# Editing an antibody Fv against mouse macrophage migration inhibitory factor

The starting design was an antibody Fv that sat across a largely helical face of mouse macrophage migration inhibitory factor. All structures here were predicted, and the outcomes were computed from their interfaces rather than measured.

Target sequence: PMFIVNTNVPRASVPEGFLSELTQQLAQATGKPAQYIAVHVVPDQLMTFSGTNDPCALCSLHSIGKIGGAQNRNYSKLLCGLLSDRLHISPDRVYINYYDMNAANVGWNGSTFA

Starting design: VH: QVQLVQSGAEVKKPGASVKVSCKASGYTSNGYSINWVRQAPRQGLEWMGMIDLSGGVTRYAQKFKDRVTMTRDTSTSTVYMELSSLRSEDTAVYYCARTDMTSQIYAPQYWGQGTLVTVSS VL: DIVMTQTPLSLSVTPGQPASISCRSSESLLYKDGDNFLYWYLHKPGQPPQLLIYLGSKRLSGVPDRFSGSGSGTDFTLKISRVEAEDVGVYYCMQSETEPLTFGGGTKVEIK

Computed backbone of the complex, before any changes:
């Protein structure tokens, strides 16, 4: 799985260990091995949400399987909670797009997961 | 082990409000939701809503949205459910029930002992 | 809202005999990987509900293996292979596919 966060929160406001925490929590929530999880936090971005530049985030989670209605609702609660607790972003200023990937469409280590 | 301990039984008059607490002990992570589920006499289980401990997001069943408020205190791992404008049909046992975001269960697993709320004139 | 319909309303079972409870949902609970967002709870008198089966067929840790869940989509069954005195109570199915979470009407299991 790949998790990407784009945010207008300053880099200095991103706590040490936040990426490790996201990796661990996503491994537990998805059941995927942590070694296959990549996390990318992109701070200091020029962004608005609802026409304001208060703290916000635009996110994506890509996974081979483990993407669906109740699962995505659960991920939204987990991830919005972490963004709220650690970056002080209100949950109503976060969008997360979920992508269920075909294994043939994910490359790693010179091959695909097919 | 995770335990949920609720406040004690309450007797209320119609038109009053009741506030029930639910305190989590054991695991102290904020990565969970507390659901509130009630059971009236001779009735089944009825979901009232939930609150996420991290972020404080609430969702209420349509039936209760105008009368229920759920709040939390993350420092004490306690959530509260307040139901206002009580009627006799609100007489029920009220349960808090915890759903963990990392368990891959996607449903309430740990339940409080229940709080009897009796509404009588 | 997803409507959950349970049958029968009650069962009276001789100790050691099997019991079977049916649950039907108004919409499919199937996740494309084969798991269903369907749950079985036991509510014993004087105790809170306890989760027995999650995702249609998975037993929660500590639940005896005489309990089994089966079914898919809209049609689900809880079986108790040999009913014991401690199994008495009201059994509820519940769905978590969508909010609000909704429960079946319950099936009371008694020992005769």
């Amino acid at each position: 799985p790949m998790f990407i966060v784009n945010t207008n929160v300053p880099r200095a406001s991103v706590p040490e260990g936040f990426l490790s925490e996201l990796t661990q929590q996503l491994a537990q929530a998805t059941g995927k091995p942590a070694q296959y999880i990549a996390v990318h936090v992109v701070p200091d971005q020029l962004m608005t949400f609802s026409g304001t530049n208060d703290p916000c985030a635009l996110c994506s989670l890509h996974s081979i399987g483990k993407i669906g209605g109740a699962q995505n609702r659960n991920y939204s609660k987990l991830l919005c909670g972490l963004l709220s607790d650690r970056l002080h972003i209100s949950p109503d200023r976060v969008y997360i797009n979920y992508y269920d990937m075909n294994a043939a469409n994910v490359g790693w280590n010179g091959s695909t997961f097919a | 082990q995770v335990q949920l301990v609720q406040s004690g039984a309450e007797v209320k008059k119609p038109g009053a409000s009741v506030k029930v607490s639910c305190k989590a002990s054991g695991y102290t992570s904020n990565g969970y939701s507390i659901n509130w589920v009630r059971q009236a006499p001779r009735q089944g289980l009825e979901w009232m809503g939930m609150i996420d401990l991290s972020g404080g997001v609430t969702r209420y069943a349509q039936k209760f949205k105008d009368r229920v408020t759920m709040t939390r205190d993350t420092s004490t791992s306690t959530v509260y459910m307040e139901l206002s404008s009580l009627r006799s049909e609100d007489t029920a046992v009220y349960y808090c029930a915890r759903t963990d975001m990392t368990s891959q269960i996607y449903a309430p697993q740990y339940w409080g002992q229940g709080t009897l709320v009796t509404v009588s004139s | 809202d997803i409507v959950m319909t349970q049958t029968p309303l009650s069962l009276s079972v001789t100790p050691g005999q099997p019991a079977s409870i049916s649950c039907r949902s108004s919409e499919s609970l199937l996740y494309k990987d084969g798991d269903n967002f369907l749950y079985w709870y036991l509510h014993k008198p004087g105790q809170p509900p306890q989760l027995l089966i999650y995702l249609g067929s998975k037993r929660l840790s500590g639940v005896p293996d005489r309990f089994s869940g089966s079914g898919s989509g809209t049609d689900f069954t809880l079986k108790i292979s040999r009913v014991e005195a401690e199994d008495v109570g009201v059994y509820y199915c519940m769905q978590s596919e969508t909010e609000p979470l909704t429960f079946g009407g319950g099936t009371k299991v008694e020992i005769k």

Numbering runs sequentially along each chain. Binder residues are marked VH or VL, and unmarked residues belong to the target.

VH M50, VH D52 and VH M101 surrounded the target's K77, while VL E99 formed salt bridges with both K77 and R73. VH Y106 and VL F37 rested against Q71. Farther out, VH S54 hydrogen-bonded to D85, and VL Y31 to the loop backbone at K66 and I67. This design was the first reference, meaning the best so far, from which each mutant was made and against which it was judged.

## VH M101L and VL T98E

Together, VH M101L and VL T98E had a positive predicted effect and were carried forward. Leucine kept methionine's backbone hydrogen bond to N74 and its packing against K77 and L78, while VH Q104 gained a hydrogen bond to K66. VL position 98 only grazed R73, before and after. A less flexible hydrophobic side chain or extra negative charge near arginine could have helped.

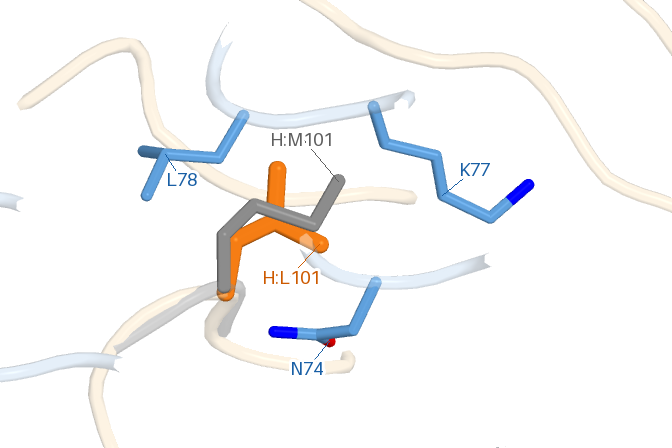
VH M101L beside N74, K77 and L78, with the old side chain gray, the new one orange and target residues blue. Here and below, any dashes link polar atoms that lie close in one sampled model; the text counts only contacts that most of the models share.

## VH Y106F and VL Y31D

Pairing VH Y106F with VL Y31D left predicted binding about the same, so the reference stayed. Phenylalanine covered Q71 and N74 without needing a hydroxyl. Aspartate traded tyrosine's loop contacts for a hydrogen bond to Q71, and VL E99 lost its R73 salt bridge. VL D33 picked up the K66 backbone, perhaps compensating.

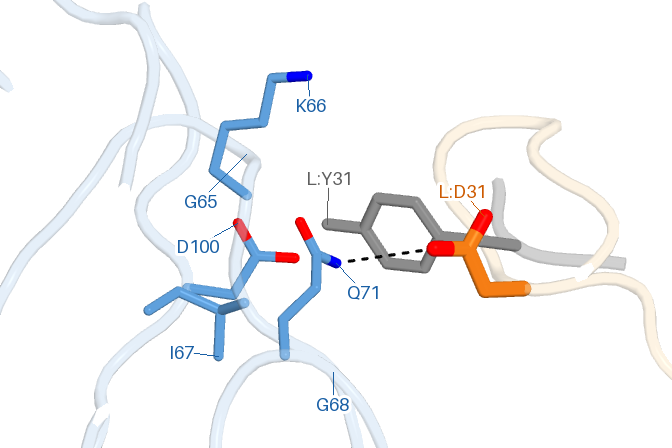
VL Y31D near K66, I67 and Q71.

## VH L101Q and VH Y106T

The mutant with VH L101Q and VH Y106T was far less likely to bind, by the model, and was dropped. The old side chains had covered Q71, N74, K77 and L78, but the mutant could not be placed reliably. A polar replacement for leucine and a small one for tyrosine may have removed too much packing.

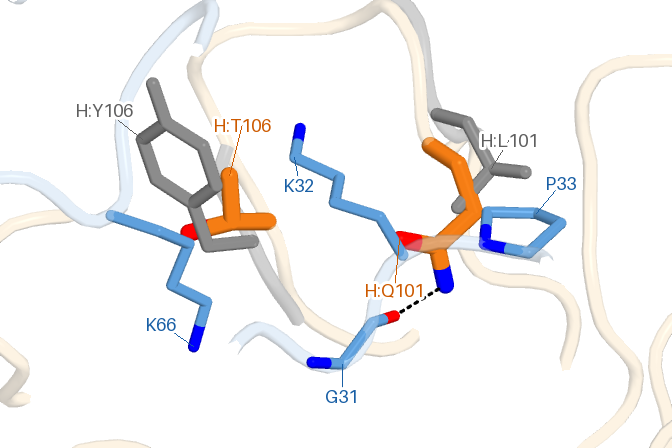
VH L101Q and VH Y106T near target G31, K32, P33 and K66, with the old binder laid onto the new pose.

## VH S33Y and VL F37Q

The predicted effect of VH S33Y with VL F37Q was strongly negative, and neither was kept. Serine had brushed K77, and phenylalanine had lain against A70 and Q71. With no trustworthy pose for the mutant, crowding near K77 and loss of aromatic packing remained only possible explanations.

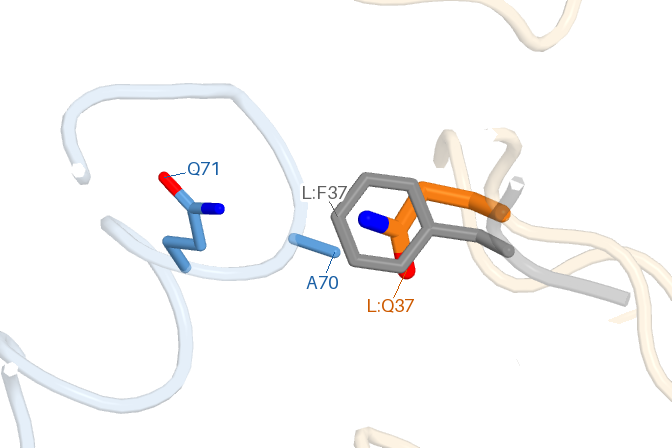
VL F37Q with A70 and Q71.

## VH M50Y and VH Y106F

VH M50Y plus VH Y106F made binding less likely, by the model, and the reference held. Both positions kept their partners, K77 for the first and Q71 and N74 for the second, although VH Q104 lost its bond to K66. Since that loss and VH Y106F had both been tolerated earlier, the bulky ring at VH position 50 was the likelier cause.

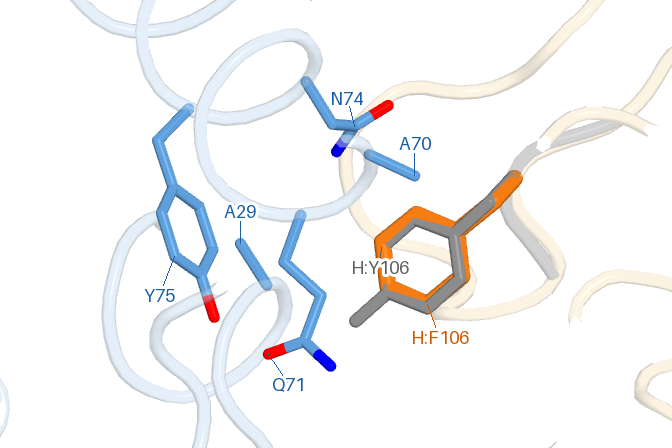
VH Y106F among A70, Q71 and N74.

## VH N30T and VH G31Y

With VH N30T and VH G31Y, the design was more likely to bind, by the model, and became the reference. Threonine, like asparagine, hardly reached D85. Glycine had made no lasting contact, whereas tyrosine lay against L78, G81 and L82 and hydrogen-bonded to D85. Because G81 has no side chain, it leaves room for a ring on the helix surface. This new packing plausibly outweighed the loss of VH L101's bond to N74, though the edits were not separated.

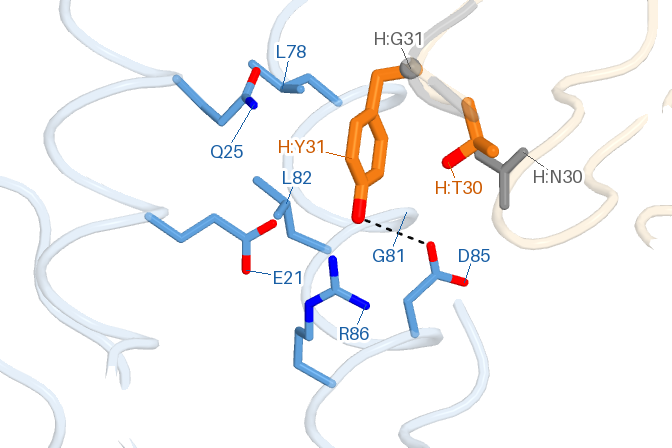
VH G31Y and VH N30T facing L78, G81, L82 and D85.

## VH V57I

VH V57I was essentially neutral in the model and was not retained. Both side chains touched P91, so the extra carbon found no new partner. Elsewhere, VH T102 lost its hydrogen bond to Q28 without evident cost.

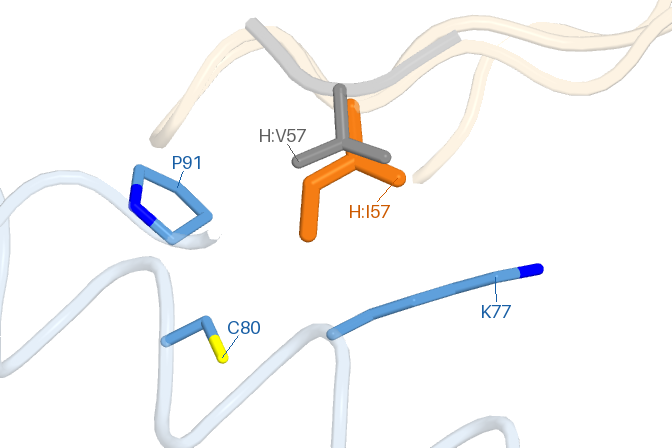
VH V57I near K77, C80 and P91.

## VH Y31N and VL S96W

Combining VH Y31N and VL S96W had a large negative predicted effect, leaving the reference in place. Asparagine reached Q25 but gave up tyrosine's helix packing and its bond to D85. Tryptophan preserved serine's backbone bond to R73. Losing the ring was the clearest explanation, but tryptophan's bulk could also have mattered, and VL Y31 lost contact with K66.

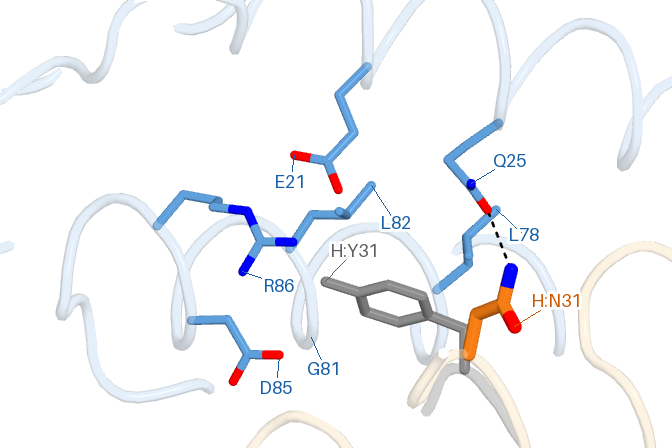
VH Y31N with Q25, L78, G81, L82 and D85.

## VL F37T and VL E99Q

By the model, binding became much less likely with VL F37T and VL E99Q, so both were discarded. Threonine scarcely reached A70, where phenylalanine had covered A70 and Q71. Glutamine resembles glutamate in shape but lacks its charge, and the salt bridges to R73 and K77 disappeared. Either loss could have dominated.

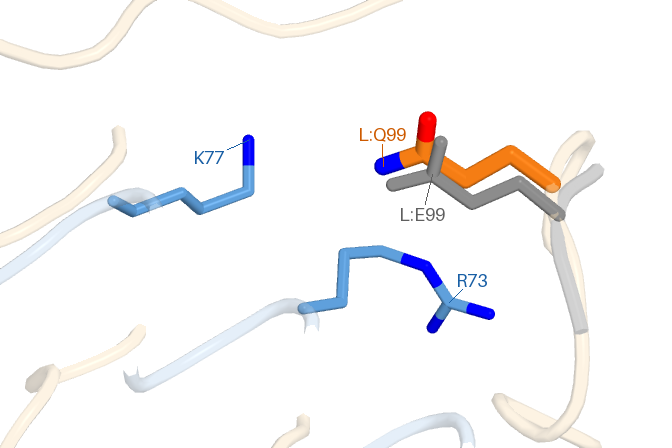
VL E99Q beside R73 and K77.

## VH S33E and VL Y31D

VH S33E with VL Y31D produced no appreciable predicted change, and the reference stood. Glutamate turned serine's faint contact with K77 into a salt bridge, but VL E99 lost its own bridge to that lysine. Aspartate again swapped loop contacts for Q71, while VL D33 engaged G65 and K66. Gains and losses appeared to cancel.

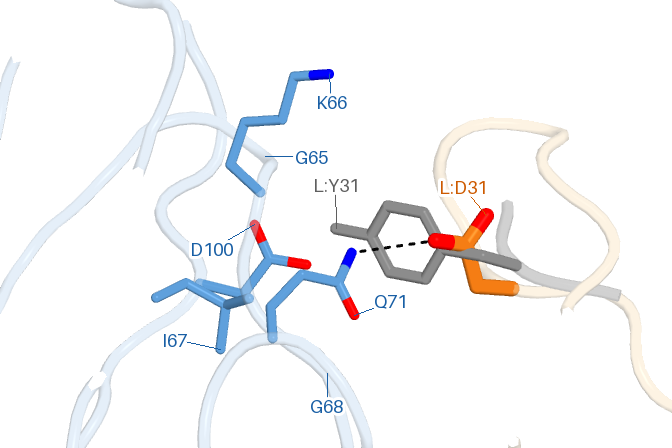
VL Y31D alongside G65, K66, I67 and Q71.

## VH D52T and VL Y31D

The predicted effect of VH D52T with VL Y31D was positive, making this mutant the reference. Threonine lay against K77 as aspartate had; the starting salt bridge there was already absent in the previous reference. VL D31 only skimmed Q71, VL D33 took over the bond to the K66 backbone, and VH L101 regained its bond to N74. VL Y31D had previously appeared in neutral pairs, which pointed toward VH D52T without isolating it.

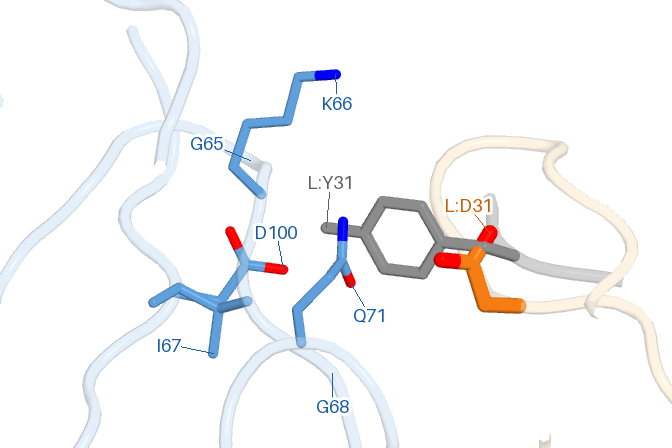
VL Y31D with Q71 and the target loop from G65 to G68.

## VH L53M and VH Y106L

A mutant carrying VH L53M and VH Y106L was about as likely to bind as the reference, by the model, and was set aside. VH position 53 made no stable contact either way. Leucine maintained tyrosine's packing against Q71 and N74, suggesting that a ring was unnecessary there. Meanwhile, VH Y31 switched its hydrogen bond from D85 to E21.

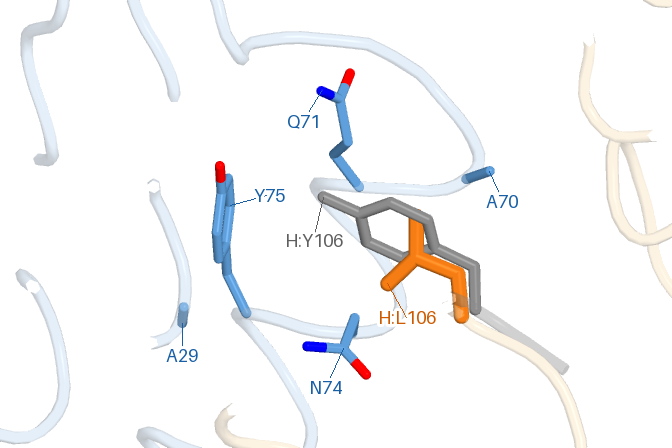
VH Y106L near A29, Q71 and N74.

## VH T52N and VL K32S

VH T52N and VL K32S had a slightly negative predicted effect and were not adopted. Asparagine still touched K77, but the short, neutral serine lost lysine's packing and salt bridge with D100. The small penalty suggested that this outlying charge pair contributed modestly at most.

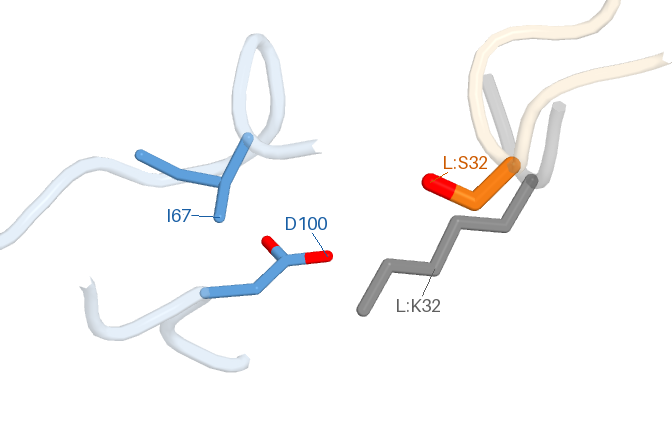
VL K32S beside I67 and D100.

## VH S33E

On its own, VH S33E made the design slightly more likely to bind, by the model, and joined the reference. Serine had no consistent contact in this background, whereas glutamate lay along K77 and formed a salt bridge. This time VL E99 kept its bridge too, perhaps because replacing VH D52 had left fewer acids competing around the lysine.

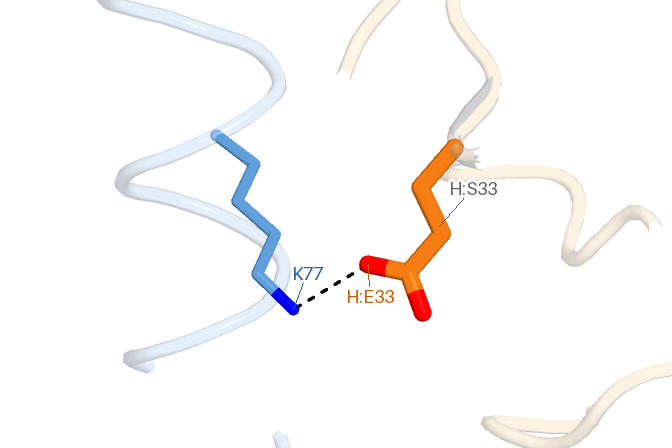
VH S33E next to K77.

## VH T99A and VH Y106L

The prediction hardly moved for VH T99A with VH Y106L, so the reference was unchanged. Neither threonine nor alanine engaged the target steadily. Leucine again stood in for tyrosine against Q71 and N74, consistent with a site that accepts several sizeable hydrophobic shapes.

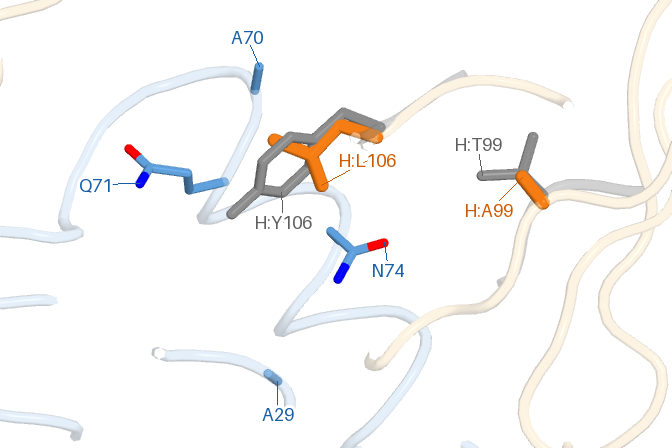
VH Y106L and VH T99A with A29, A70, Q71 and N74.

## VH L101Y

VH L101Y had a negative predicted effect and was rejected. Tyrosine still contacted N74, K77 and L78, but the backbone bond to N74 vanished. VH T102 also lost its bond to Q28 and its packing with L78, and VL E99 lost its R73 bridge. The larger ring probably disturbed its neighbors.

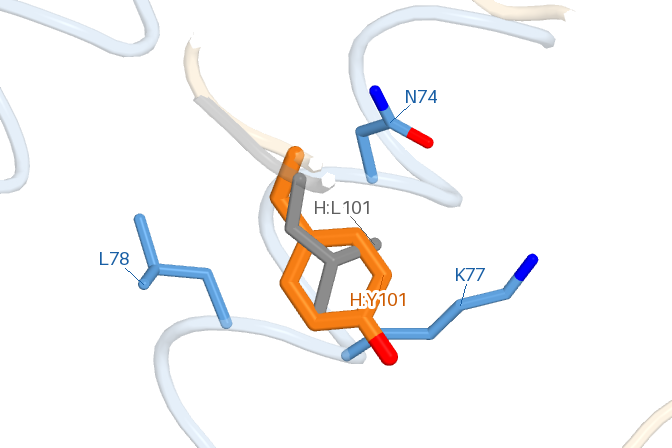
VH L101Y against N74, K77 and L78.

## The best design and what the target wants

The best design was the reference established by the lone VH S33E edit. It carried VH N30T, VH G31Y, VH S33E, VH D52T, VH M101L, VL Y31D and VL T98E. By the model, it was far more likely to bind than the start, and its interface was predicted with confidence.

Final design: VH: QVQLVQSGAEVKKPGASVKVSCKASGYTSTYYEINWVRQAPRQGLEWMGMITLSGGVTRYAQKFKDRVTMTRDTSTSTVYMELSSLRSEDTAVYYCARTDLTSQIYAPQYWGQGTLVTVSS VL: DIVMTQTPLSLSVTPGQPASISCRSSESLLDKDGDNFLYWYLHKPGQPPQLLIYLGSKRLSGVPDRFSGSGSGTDFTLKISRVEAEDVGVYYCMQSEEEPLTFGGGTKVEIK

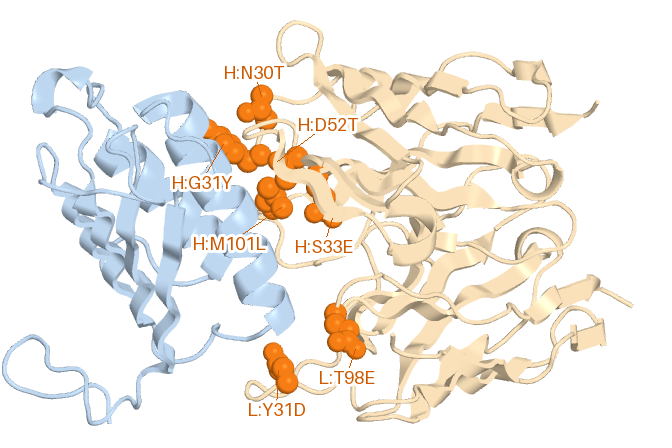
The whole final complex, with the target pale blue, the binder pale orange and side chains that differ from the start as orange spheres.

The predictions favored a binder that covered the helix around K77 and L78 and met its positive charges with well-placed acids. That meant tyrosine at VH 31 over G81, leucine at VH 101, and glutamates at VH 33 for K77 and at VL 99 for both R73 and K77. Methionine at VH 50 and neutral threonine at VH 52 completed the packing around K77, while phenylalanine at VL 37 covered A70. VH 106 accepted tyrosine, phenylalanine or leucine, and either VL Y31 or VL D33 could bond to the K66 backbone.

The predictions argued directly against tyrosine at VH 101. With less certainty, because those edits came in pairs, they also disfavored added bulk at VH 33, VH 50 or VL 96, polar replacements without a ring at VH 31, VH 101 or VL 37, and removing the charge at VL 99.